The target is a PAAR domain-containing protein from Comamonadaceae, and the sequence used may represent a single domain of it.

Target sequence: MRDADNRRVVRLGDPTDHHGNVITALDFIVQGIAVAAEDCMTWFPKCKGSFRILTLRVGRKHMGKTIAYEGDLTECGARLISTLRA

Starting minibinder, 69 residues: MSKEEIIYETLGEMAANIVAIKNAIAALAEAKGEYETYSPETMALNRQLRGKERAFVEFAEEGERILAS

Modelled complex:
């Protein structure tokens, strides 16, 4: 699943460029793994903190939450990385 | 270790378990193809993954209450 700019969807467990991972997700499954959206949580072990996903662009919504795609940011400025298979 | 340190170390362990299960699902999909995502093995791992997610959230909420008391 990709958005209009061909960015891959971010899912539960996906990494960031700042050594954090997505820890919560919606109930929508893509390739066997739940999809992340705005306000889903990330966890950063080195900072011992959690931060919400921010969706910086208008996009597809599920249950009122904008779906997260690679390149979207967390509150701490980390960028999400998608592990979706091509 | 302080209460805060124990709580955050535990949350870190829970997060690592979530990532490990997600990697196991991805490995099954890579080895067995896209239709594997609906197999009993993948669906069982997905249920386990969602359980770990709930446990993380519940523990984080309880930890917040403990640290605020």
């Amino acid at each position: 699943m990709r958005d209009a700019d061909n960015r891959r969807v971010v899912r539960l467990g996906d990494p960031t460029d700042h050594h954090g991972n997505v820890i919560t997700a919606l109930d929508f499954i893509v390739q066997g793994i739940a999809v992340a959206a705005e306000d889903c949580m990330t966890w950063f072990p080195k900072c011992k903190g959690s931060f919400r996903i921010l969706t910086l662009r208008v996009g597809r919504k599920h249950m009122g939450k904008t779906i997260a795609y690679e390149g979207d940011l967390t509150e701490c400025g980390a960028r999400l990385i998608s592990t979706l298979r091509a | 270790m302080s209460k805060e340190e124990i709580i955050y170390e535990t949350l870190g362990e829970m997060a690592a378990n979530i990532v490990a299960i997600k990697n196991a699902i991805a490995a099954l999909a890579e080895a067995k193809g896209e239709y594997e995502t609906y197999s009993p093995e993948t669906m069982a791992l997905n249920r386990q993954l969602r359980g770990k997610e709930r446990a993380f959230v519940e523990f984080a909420e309880e930890g917040e209450r403990i640290l605020a008391s």

The site spanned strands and loops of the target. It offered hydrophobic side chains such as Leu12, Ile23, Ile33 and Trp43, charged ones such as Asp14 and Lys48, and accessible loop backbone at Ala25, Leu26 and Gly32. The starting binder lay across it with two helices and their connecting loop.

All structures and binding changes here were computed, not measured, and reflect how a structure prediction model rated each variant's interface. Every swap was made in the binder, and each variant was compared with the parent sequence, meaning the best design up to that point.

## Variant 1: position 22

The swap p.Lys22Leu replaced a helix 1 lysine that formed a salt bridge with target Asp14, hydrogen-bonded to Thr83 and rested against Gly13 and Ile33. Predicted binding was greatly reduced. The model could not place the binder reliably, probably because leucine kept the hydrocarbon character of the lysine stem but lacked its charged, hydrogen-bonding tip.

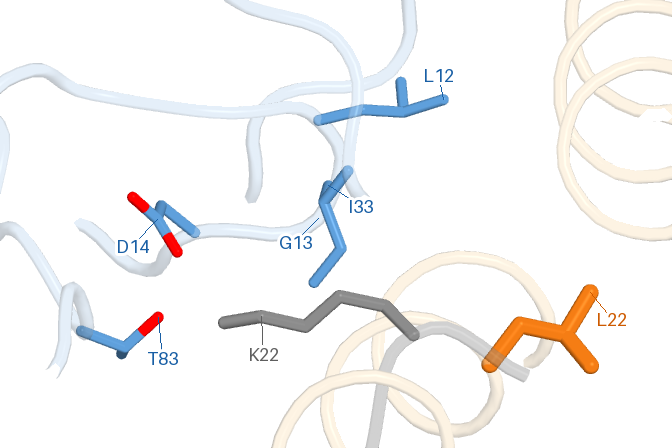
The p.Lys22Leu swap laid onto the parent pose, with the old side chain gray, the new one orange, and target Leu12, Gly13, Asp14, Ile33 and Thr83 blue. The close-ups each come from a single predicted structure, whose polar contacts are dashed; some don't hold up in repeat predictions, and the text doesn't count them.

## Variant 2: position 53

In helix 2, p.Glu53Tyr removed a glutamate that touched target Thr24 and hydrogen-bonded to the backbone of Ala25. The calculation strongly disfavored it, and no dependable complex emerged. A backbone hydrogen bond demands precise geometry, which a bulky phenol ring presumably could not reproduce.

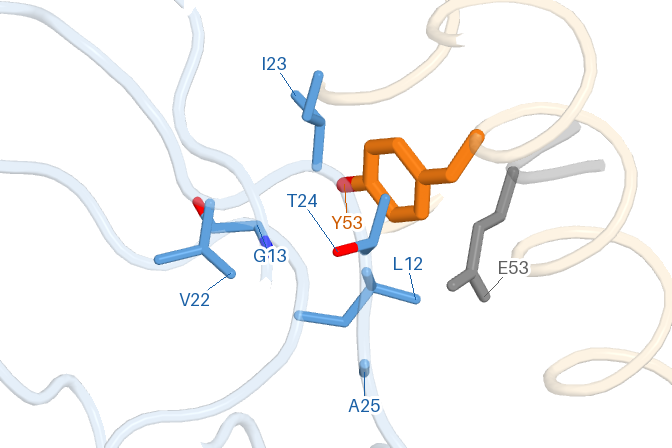
The p.Glu53Tyr swap beside target Leu12, Ile23, Thr24 and Ala25.

## Variant 3: positions 8 and 38

This variant combined p.Tyr8Ala, at a helix 1 residue lying against target Lys48, with p.Tyr38Pro, at a loop residue with no persistent target contact. Predicted binding was improved, and both swaps entered the parent sequence.

Binder Ala8 still reached target Lys48, Pro38 made no lasting contact, and binder Tyr35 now leaned on target Arg85. Proline may have stiffened the loop, but neither swap was tested alone, so neither could be credited.

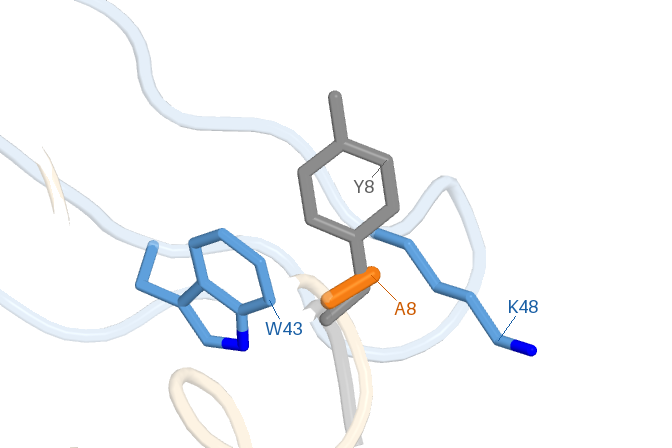
The p.Tyr8Ala swap with target Trp43 and Lys48.

## Variant 4: position 53

With p.Glu53Leu, an aliphatic side chain replaced the glutamate that met target Thr24 and the Ala25 backbone. By the model, this variant was far less likely to bind, and its placement was uncertain. Leucine is much closer to glutamate in size than tyrosine is, which pointed to the missing hydrogen bond more than to bulk.

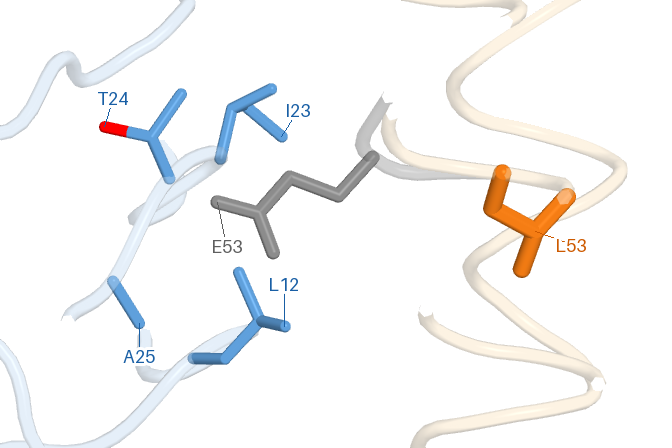
The p.Glu53Leu swap overlaid on the parent pose, near target Leu12, Ile23, Thr24 and Ala25.

## Variant 5: position 22

The swap p.Lys22Glu reversed the charge of the residue paired with target Asp14 and Thr83. Predicted binding fell sharply, leaving no trustworthy bound structure. A carboxylate would be expected to repel Asp14, and together with the leucine result this suggested a need for positive charge here.

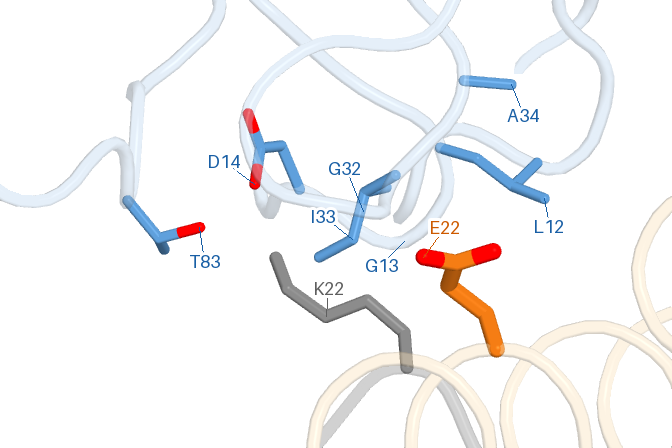
The p.Lys22Glu swap among target Gly13, Asp14, Ile33 and Thr83.

## Variant 6: position 15

In p.Ala15Leu, the residue enlarged was a helix 1 alanine whose methyl group sat against target Ile23 and Trp43. The variant was heavily disfavored by the calculation, which found no convincing arrangement for the pair. Although the patch is hydrophobic, the helix probably approached it too closely to admit leucine.

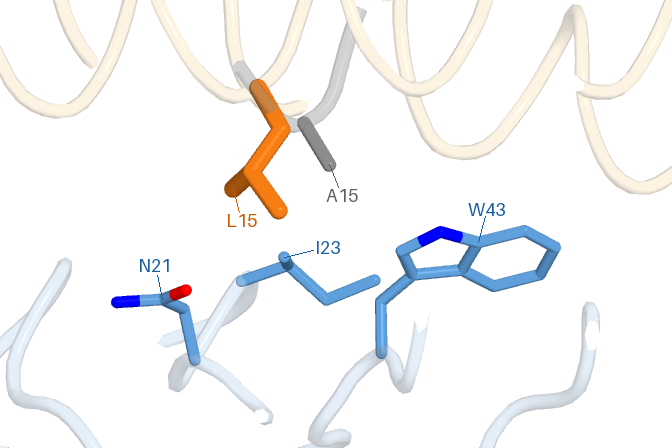
The p.Ala15Leu swap facing target Asn21, Ile23 and Trp43.

## Variant 7: positions 8 and 19

Here p.Ala8Tyr restored the tyrosine next to target Lys48, while p.Val19Asp replaced a valine resting on target Asn21. Predicted binding was much reduced, and the docking was too uncertain to read. The starting design had accommodated Tyr8, so the cost of partly burying an aspartate seemed the likelier cause, though the pairing left that unproven.

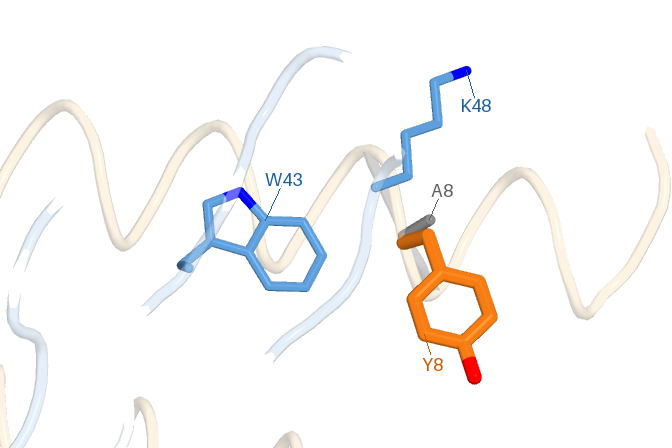
The p.Ala8Tyr swap superimposed on the parent pose, with target Trp43 and Lys48.

## Variant 8: position 60

The swap p.Ala60Phe put an aromatic ring on helix 2, where alanine had made no consistent contact with the target. The calculation favored it, and it was carried forward.

Binder Phe60 lay against target Met41 and Ser50, and binder Phe56, one helical turn away, now also touched Met41. The ring appeared to extend the hydrophobic interface onto surface that alanine could not reach.

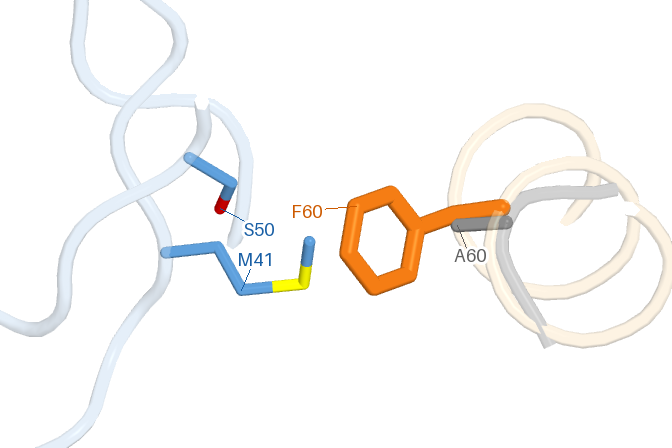
The p.Ala60Phe swap with target Met41 and Ser50.

## Variant 9: position 25

The swap p.Ile25Leu moved the branch point of a helix 1 side chain that touched target Ile33. The model rated the variant much less likely to bind. Leucine still met Ile33, but a contact that binder Pro38 had by then formed with target Gly32 disappeared. Altered branching may have shifted the adjoining loop, although so small a difference did not explain so large a drop.

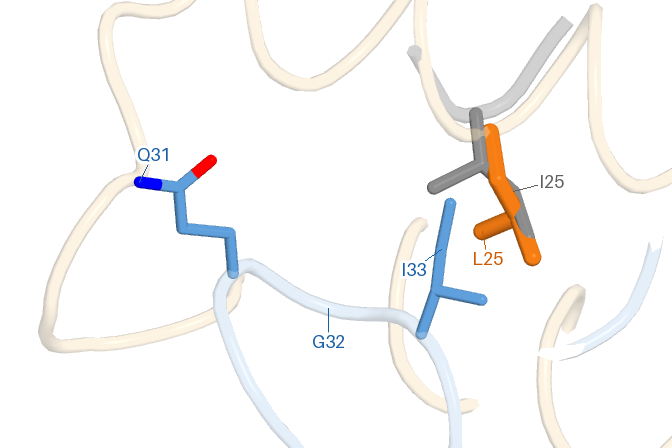
The p.Ile25Leu swap alongside target Gln31, Gly32 and Ile33.

## Variant 10: position 19

With p.Val19Arg, a long cationic side chain replaced the valine against target Asn21. Predicted binding dropped steeply, with no well-defined complex. Both charged residues tried here, aspartate in a pair and arginine alone, fared poorly, consistent with a snug position suited to a compact, uncharged group.

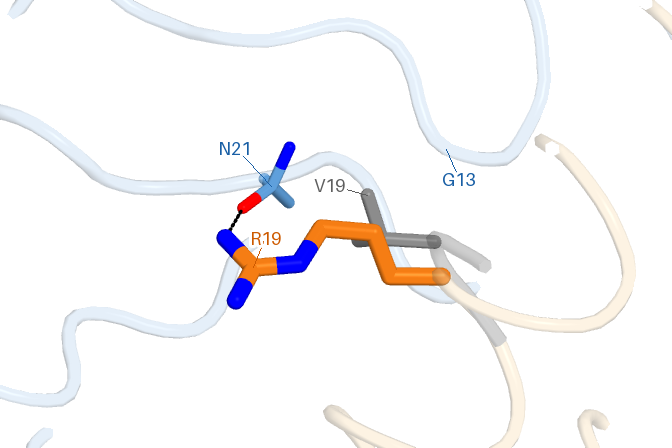
The p.Val19Arg swap near target Gly13 and Asn21.

## Variant 11: position 56

The swap p.Phe56Tyr added a hydroxyl to the helix 2 ring nestled among target Ile23, Met41 and Trp43. It was strongly disfavored by the calculation, and the binder no longer docked convincingly. The hydroxyl may have clashed, or been shielded from water without a hydrogen-bonding partner.

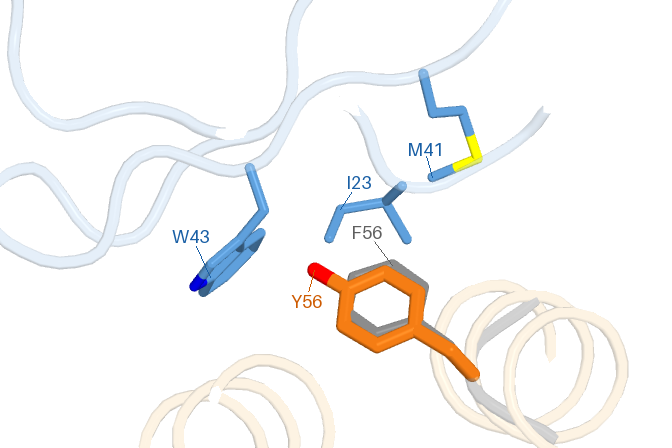
The p.Phe56Tyr swap laid onto the parent pose, among target Ile23, Met41 and Trp43.

## Variant 12: positions 15 and 25

This variant joined p.Ala15Val, opposite target Ile23 and Trp43, to p.Ile25Trp, opposite target Ile33. Predicted binding was greatly reduced, and no reliable contacts could be assigned. Both swaps added volume at positions already sensitive to leucine, so either might have pushed helix 1 away from the target.

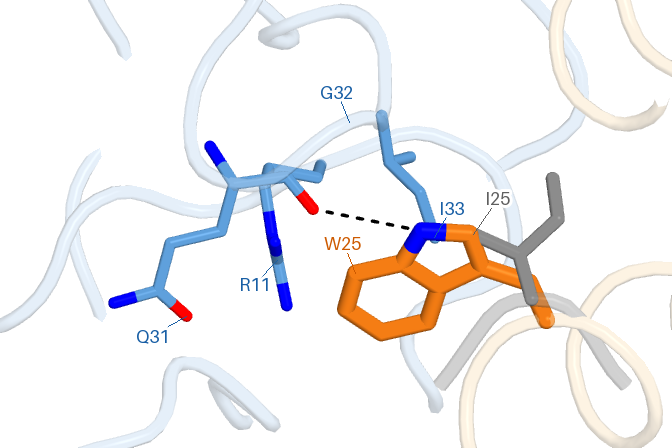
The p.Ile25Trp swap with target Arg11, Gln31, Gly32 and Ile33.

## Variant 13: position 35

In the binder's loop, p.Tyr35Gln replaced a tyrosine that only grazed target Gln31 and Ala86 in the parent sequence. By the model, binding became far less likely, with no secure placement. Such faint contacts did not account for the result, though the ring may have helped shape the loop.

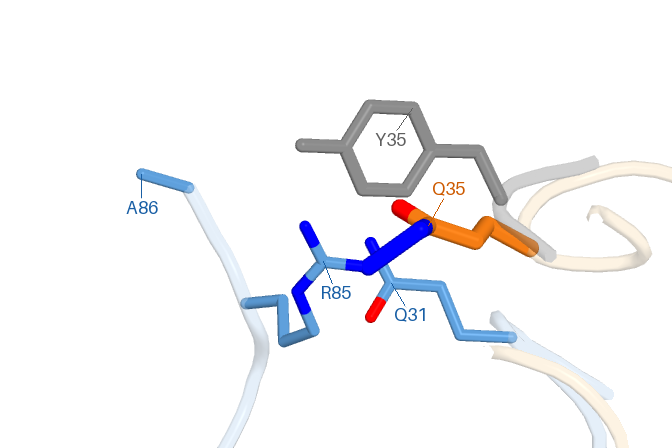
The p.Tyr35Gln swap near target Gln31, Arg85 and Ala86.

## Variant 14: positions 30 and 50

The swap p.Glu30Trp changed a residue that brushed target Arg85, and p.Arg50Val removed an arginine that touched target Ala34 and hydrogen-bonded to the backbone of Ala25 and Leu26. The calculation disfavored the pair by a wide margin.

Binder Trp30 stayed at the fringe of target Arg85, while Val50 only skimmed target Leu26, Asp27 and Ala34. Binder Lys22 gained contact with target Leu12 but lost its bonds to Asp14 and Thr83, and binder Ile25 left target Ile33. Losing the arginine's hold may have let the binder slip, but the tryptophan could also have contributed.

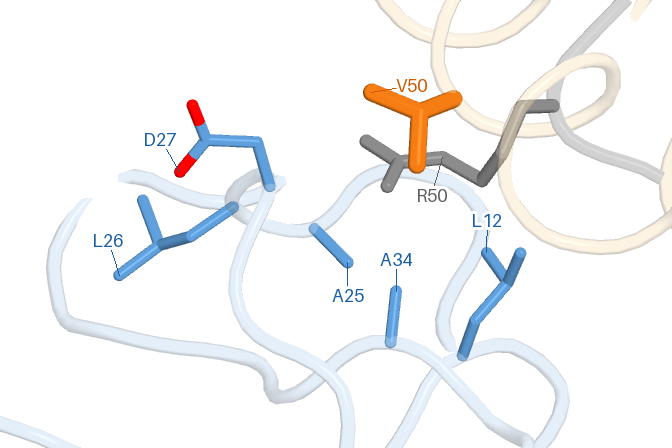
The p.Arg50Val swap beside target Ala25, Leu26, Asp27 and Ala34.

## Variant 15: positions 56 and 60

Together, p.Phe56Ser and p.Phe60Ile removed the ring on target Ile23, Met41 and Trp43 and the ring on Met41 and Ser50. Predicted binding was severely reduced, and the bound arrangement was unresolved. Serine and isoleucine probably left much of this hydrophobic surface uncovered, though their effects could not be separated.

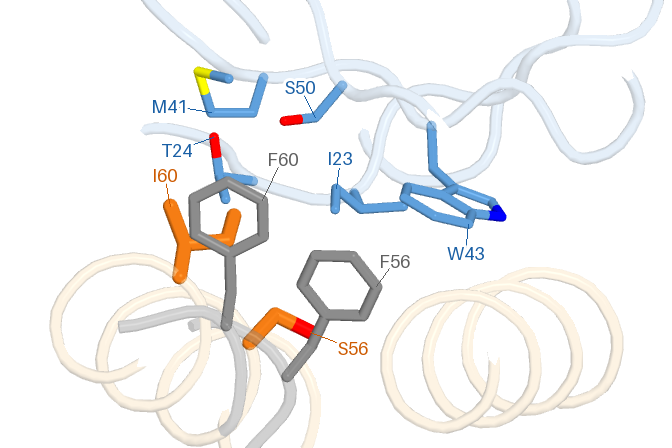
The p.Phe56Ser and p.Phe60Ile swaps with target Ile23, Met41, Trp43 and Ser50.

## Variant 16: position 22

The swap p.Lys22Arg exchanged the lysine that engaged target Gly13, Asp14, Ile33 and Thr83 for a longer basic residue. The model judged this variant more likely to bind, and it became the parent sequence.

Arginine kept those interactions, pressed against target Leu12 and hydrogen-bonded to its backbone. Its broad guanidinium group offers more hydrogen-bond donors than lysine, which apparently outweighed the nearby positive charge of target Arg11. Elsewhere, binder Ala26, Thr42 and Asn46 gained contacts with target Ile33, Gly32 and Ile29, respectively, while binder Ile18, Pro38 and Arg50 lost theirs with target Ile23, Gly32 and the Ala25 backbone.

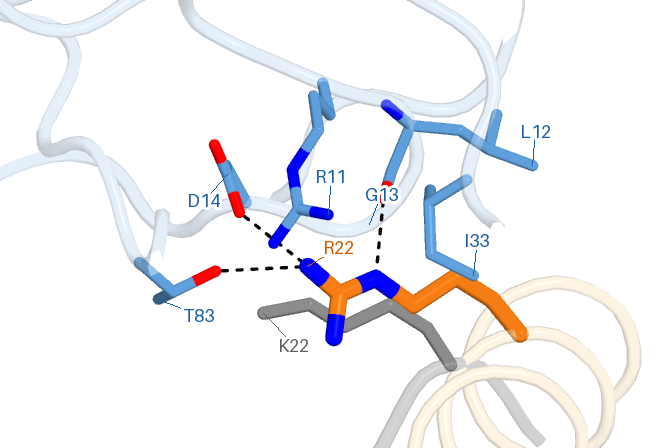
The p.Lys22Arg swap among target Arg11, Leu12, Gly13, Asp14, Ile33 and Thr83.

## Variant 17: positions 8 and 46

Here p.Ala8Tyr, next to target Lys48, accompanied p.Asn46Ser, which shortened a residue that touched target Ile29 and hydrogen-bonded to the Gly32 backbone. Predicted binding was reduced.

Tyrosine reached target Trp43 as well as Lys48, and serine kept the Gly32 bond but lost Ile29. Binder Ile18, Pro38 and Arg50 regained contacts, whereas binder Arg22 drew away from target Leu12 and Ile33, and binder Ala26 from Ile33. That loosening may have outweighed the gains, and either swap could have caused it.

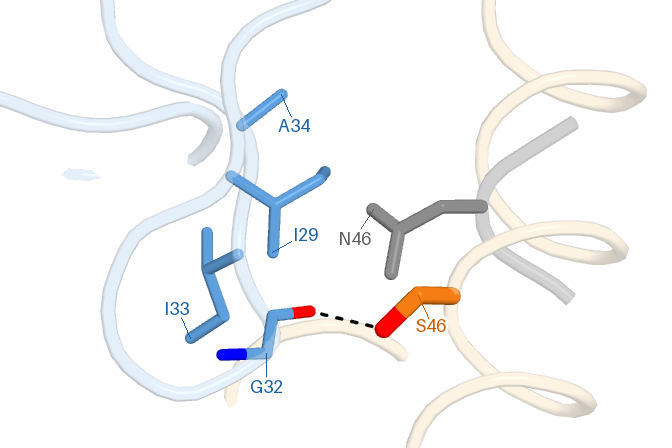
The p.Asn46Ser swap with target Ile29, Gly32, Ile33 and Ala34.

## Variant 18: position 53

The swap p.Glu53Gln neutralized the glutamate that now touched target Leu12 and Thr24 and bonded to the Ala25 backbone. Predicted binding was essentially unchanged, and the parent sequence kept glutamate. Glutamine made the same contacts. Set against tyrosine and leucine, this suggested that shape and hydrogen bonding mattered here more than charge.

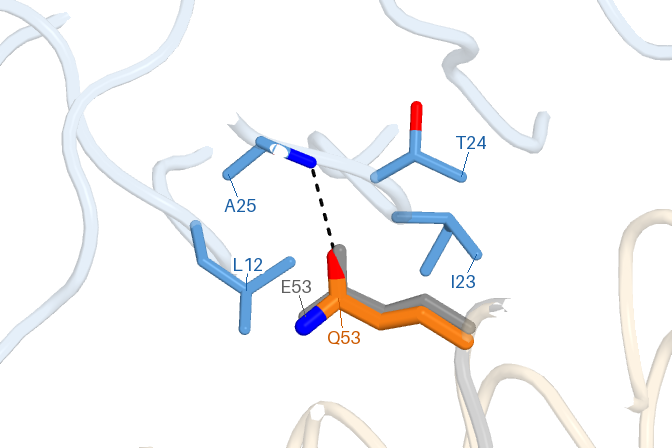
The p.Glu53Gln swap beside target Leu12, Ile23, Thr24 and Ala25.

## Variant 19: position 34

With p.Glu34Arg, the charge was reversed on a loop residue in marginal contact with target Gln31 and Arg85. The calculation strongly disfavored it and gave no credible complex. Repulsion from Arg85 was a plausible cause, since charges act beyond touching distance, but the contacts alone did not establish it.

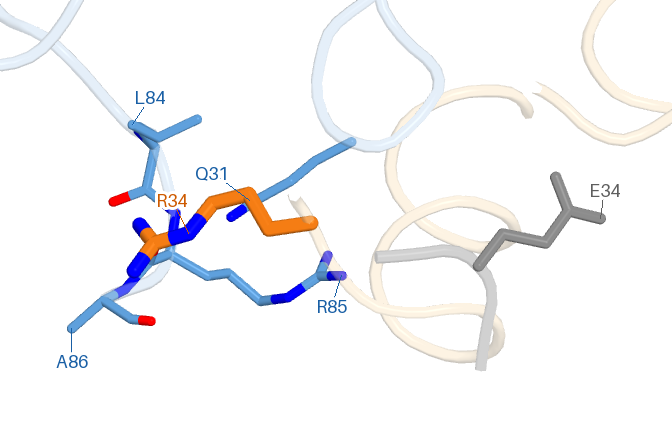
The p.Glu34Arg swap overlaid on the parent pose, near target Gln31, Leu84, Arg85 and Ala86.

## The resulting design and the target's preferences

Variant 16 was the best overall, carrying p.Tyr8Ala, p.Lys22Arg, p.Tyr38Pro and p.Ala60Phe. Its predicted binding was greatly improved over the start, and its interface was modelled with confidence.

Final sequence: MSKEEIIAETLGEMAANIVAIRNAIAALAEAKGEYETPSPETMALNRQLRGKERAFVEFFEEGERILAS

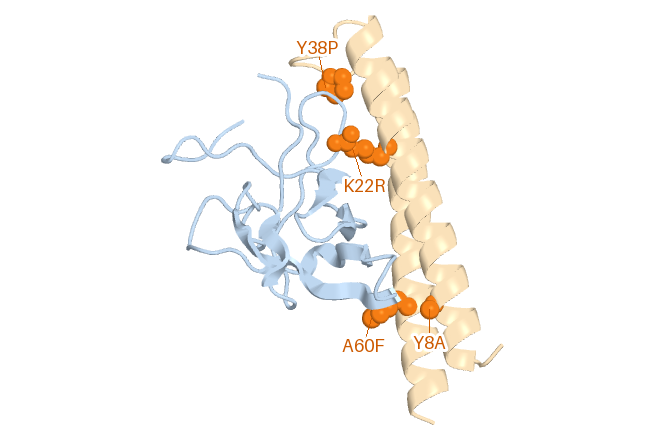
The whole final complex, with the target pale blue, the binder pale orange and side chains that differ from the start as orange spheres.

The predictions favored polar anchors on both binder helices. Position 22 called for a positive side chain, preferably arginine, to meet target Asp14, Thr83 and the Leu12 backbone. Position 53 called for glutamate or glutamine to bond with the target's Ala25 backbone. Phenylalanines at binder positions 56 and 60 covered the target surface formed by Ile23, Met41, Trp43 and Ser50, while binder Ala15, Val19 and Ile25 gave helix 1 its close fit. Support for binder Ala8, Pro38, Asn46 and Arg50 came only from paired swaps, as did that for Glu30, which formed a salt bridge with target Arg85 in the final model.

The predictions argued against extra bulk at binder position 15, charge at 19, leucine or an acid at 22, altered branching at 25, leucine or tyrosine at 53, and a hydroxyl on the ring at 56. They also favored retaining Glu34 and Tyr35 in the binder's loop, despite their faint contacts. Added hydrophobic bulk was favored at position 60, where target surface lay unused, and disfavored at position 15, where alanine already reached the target.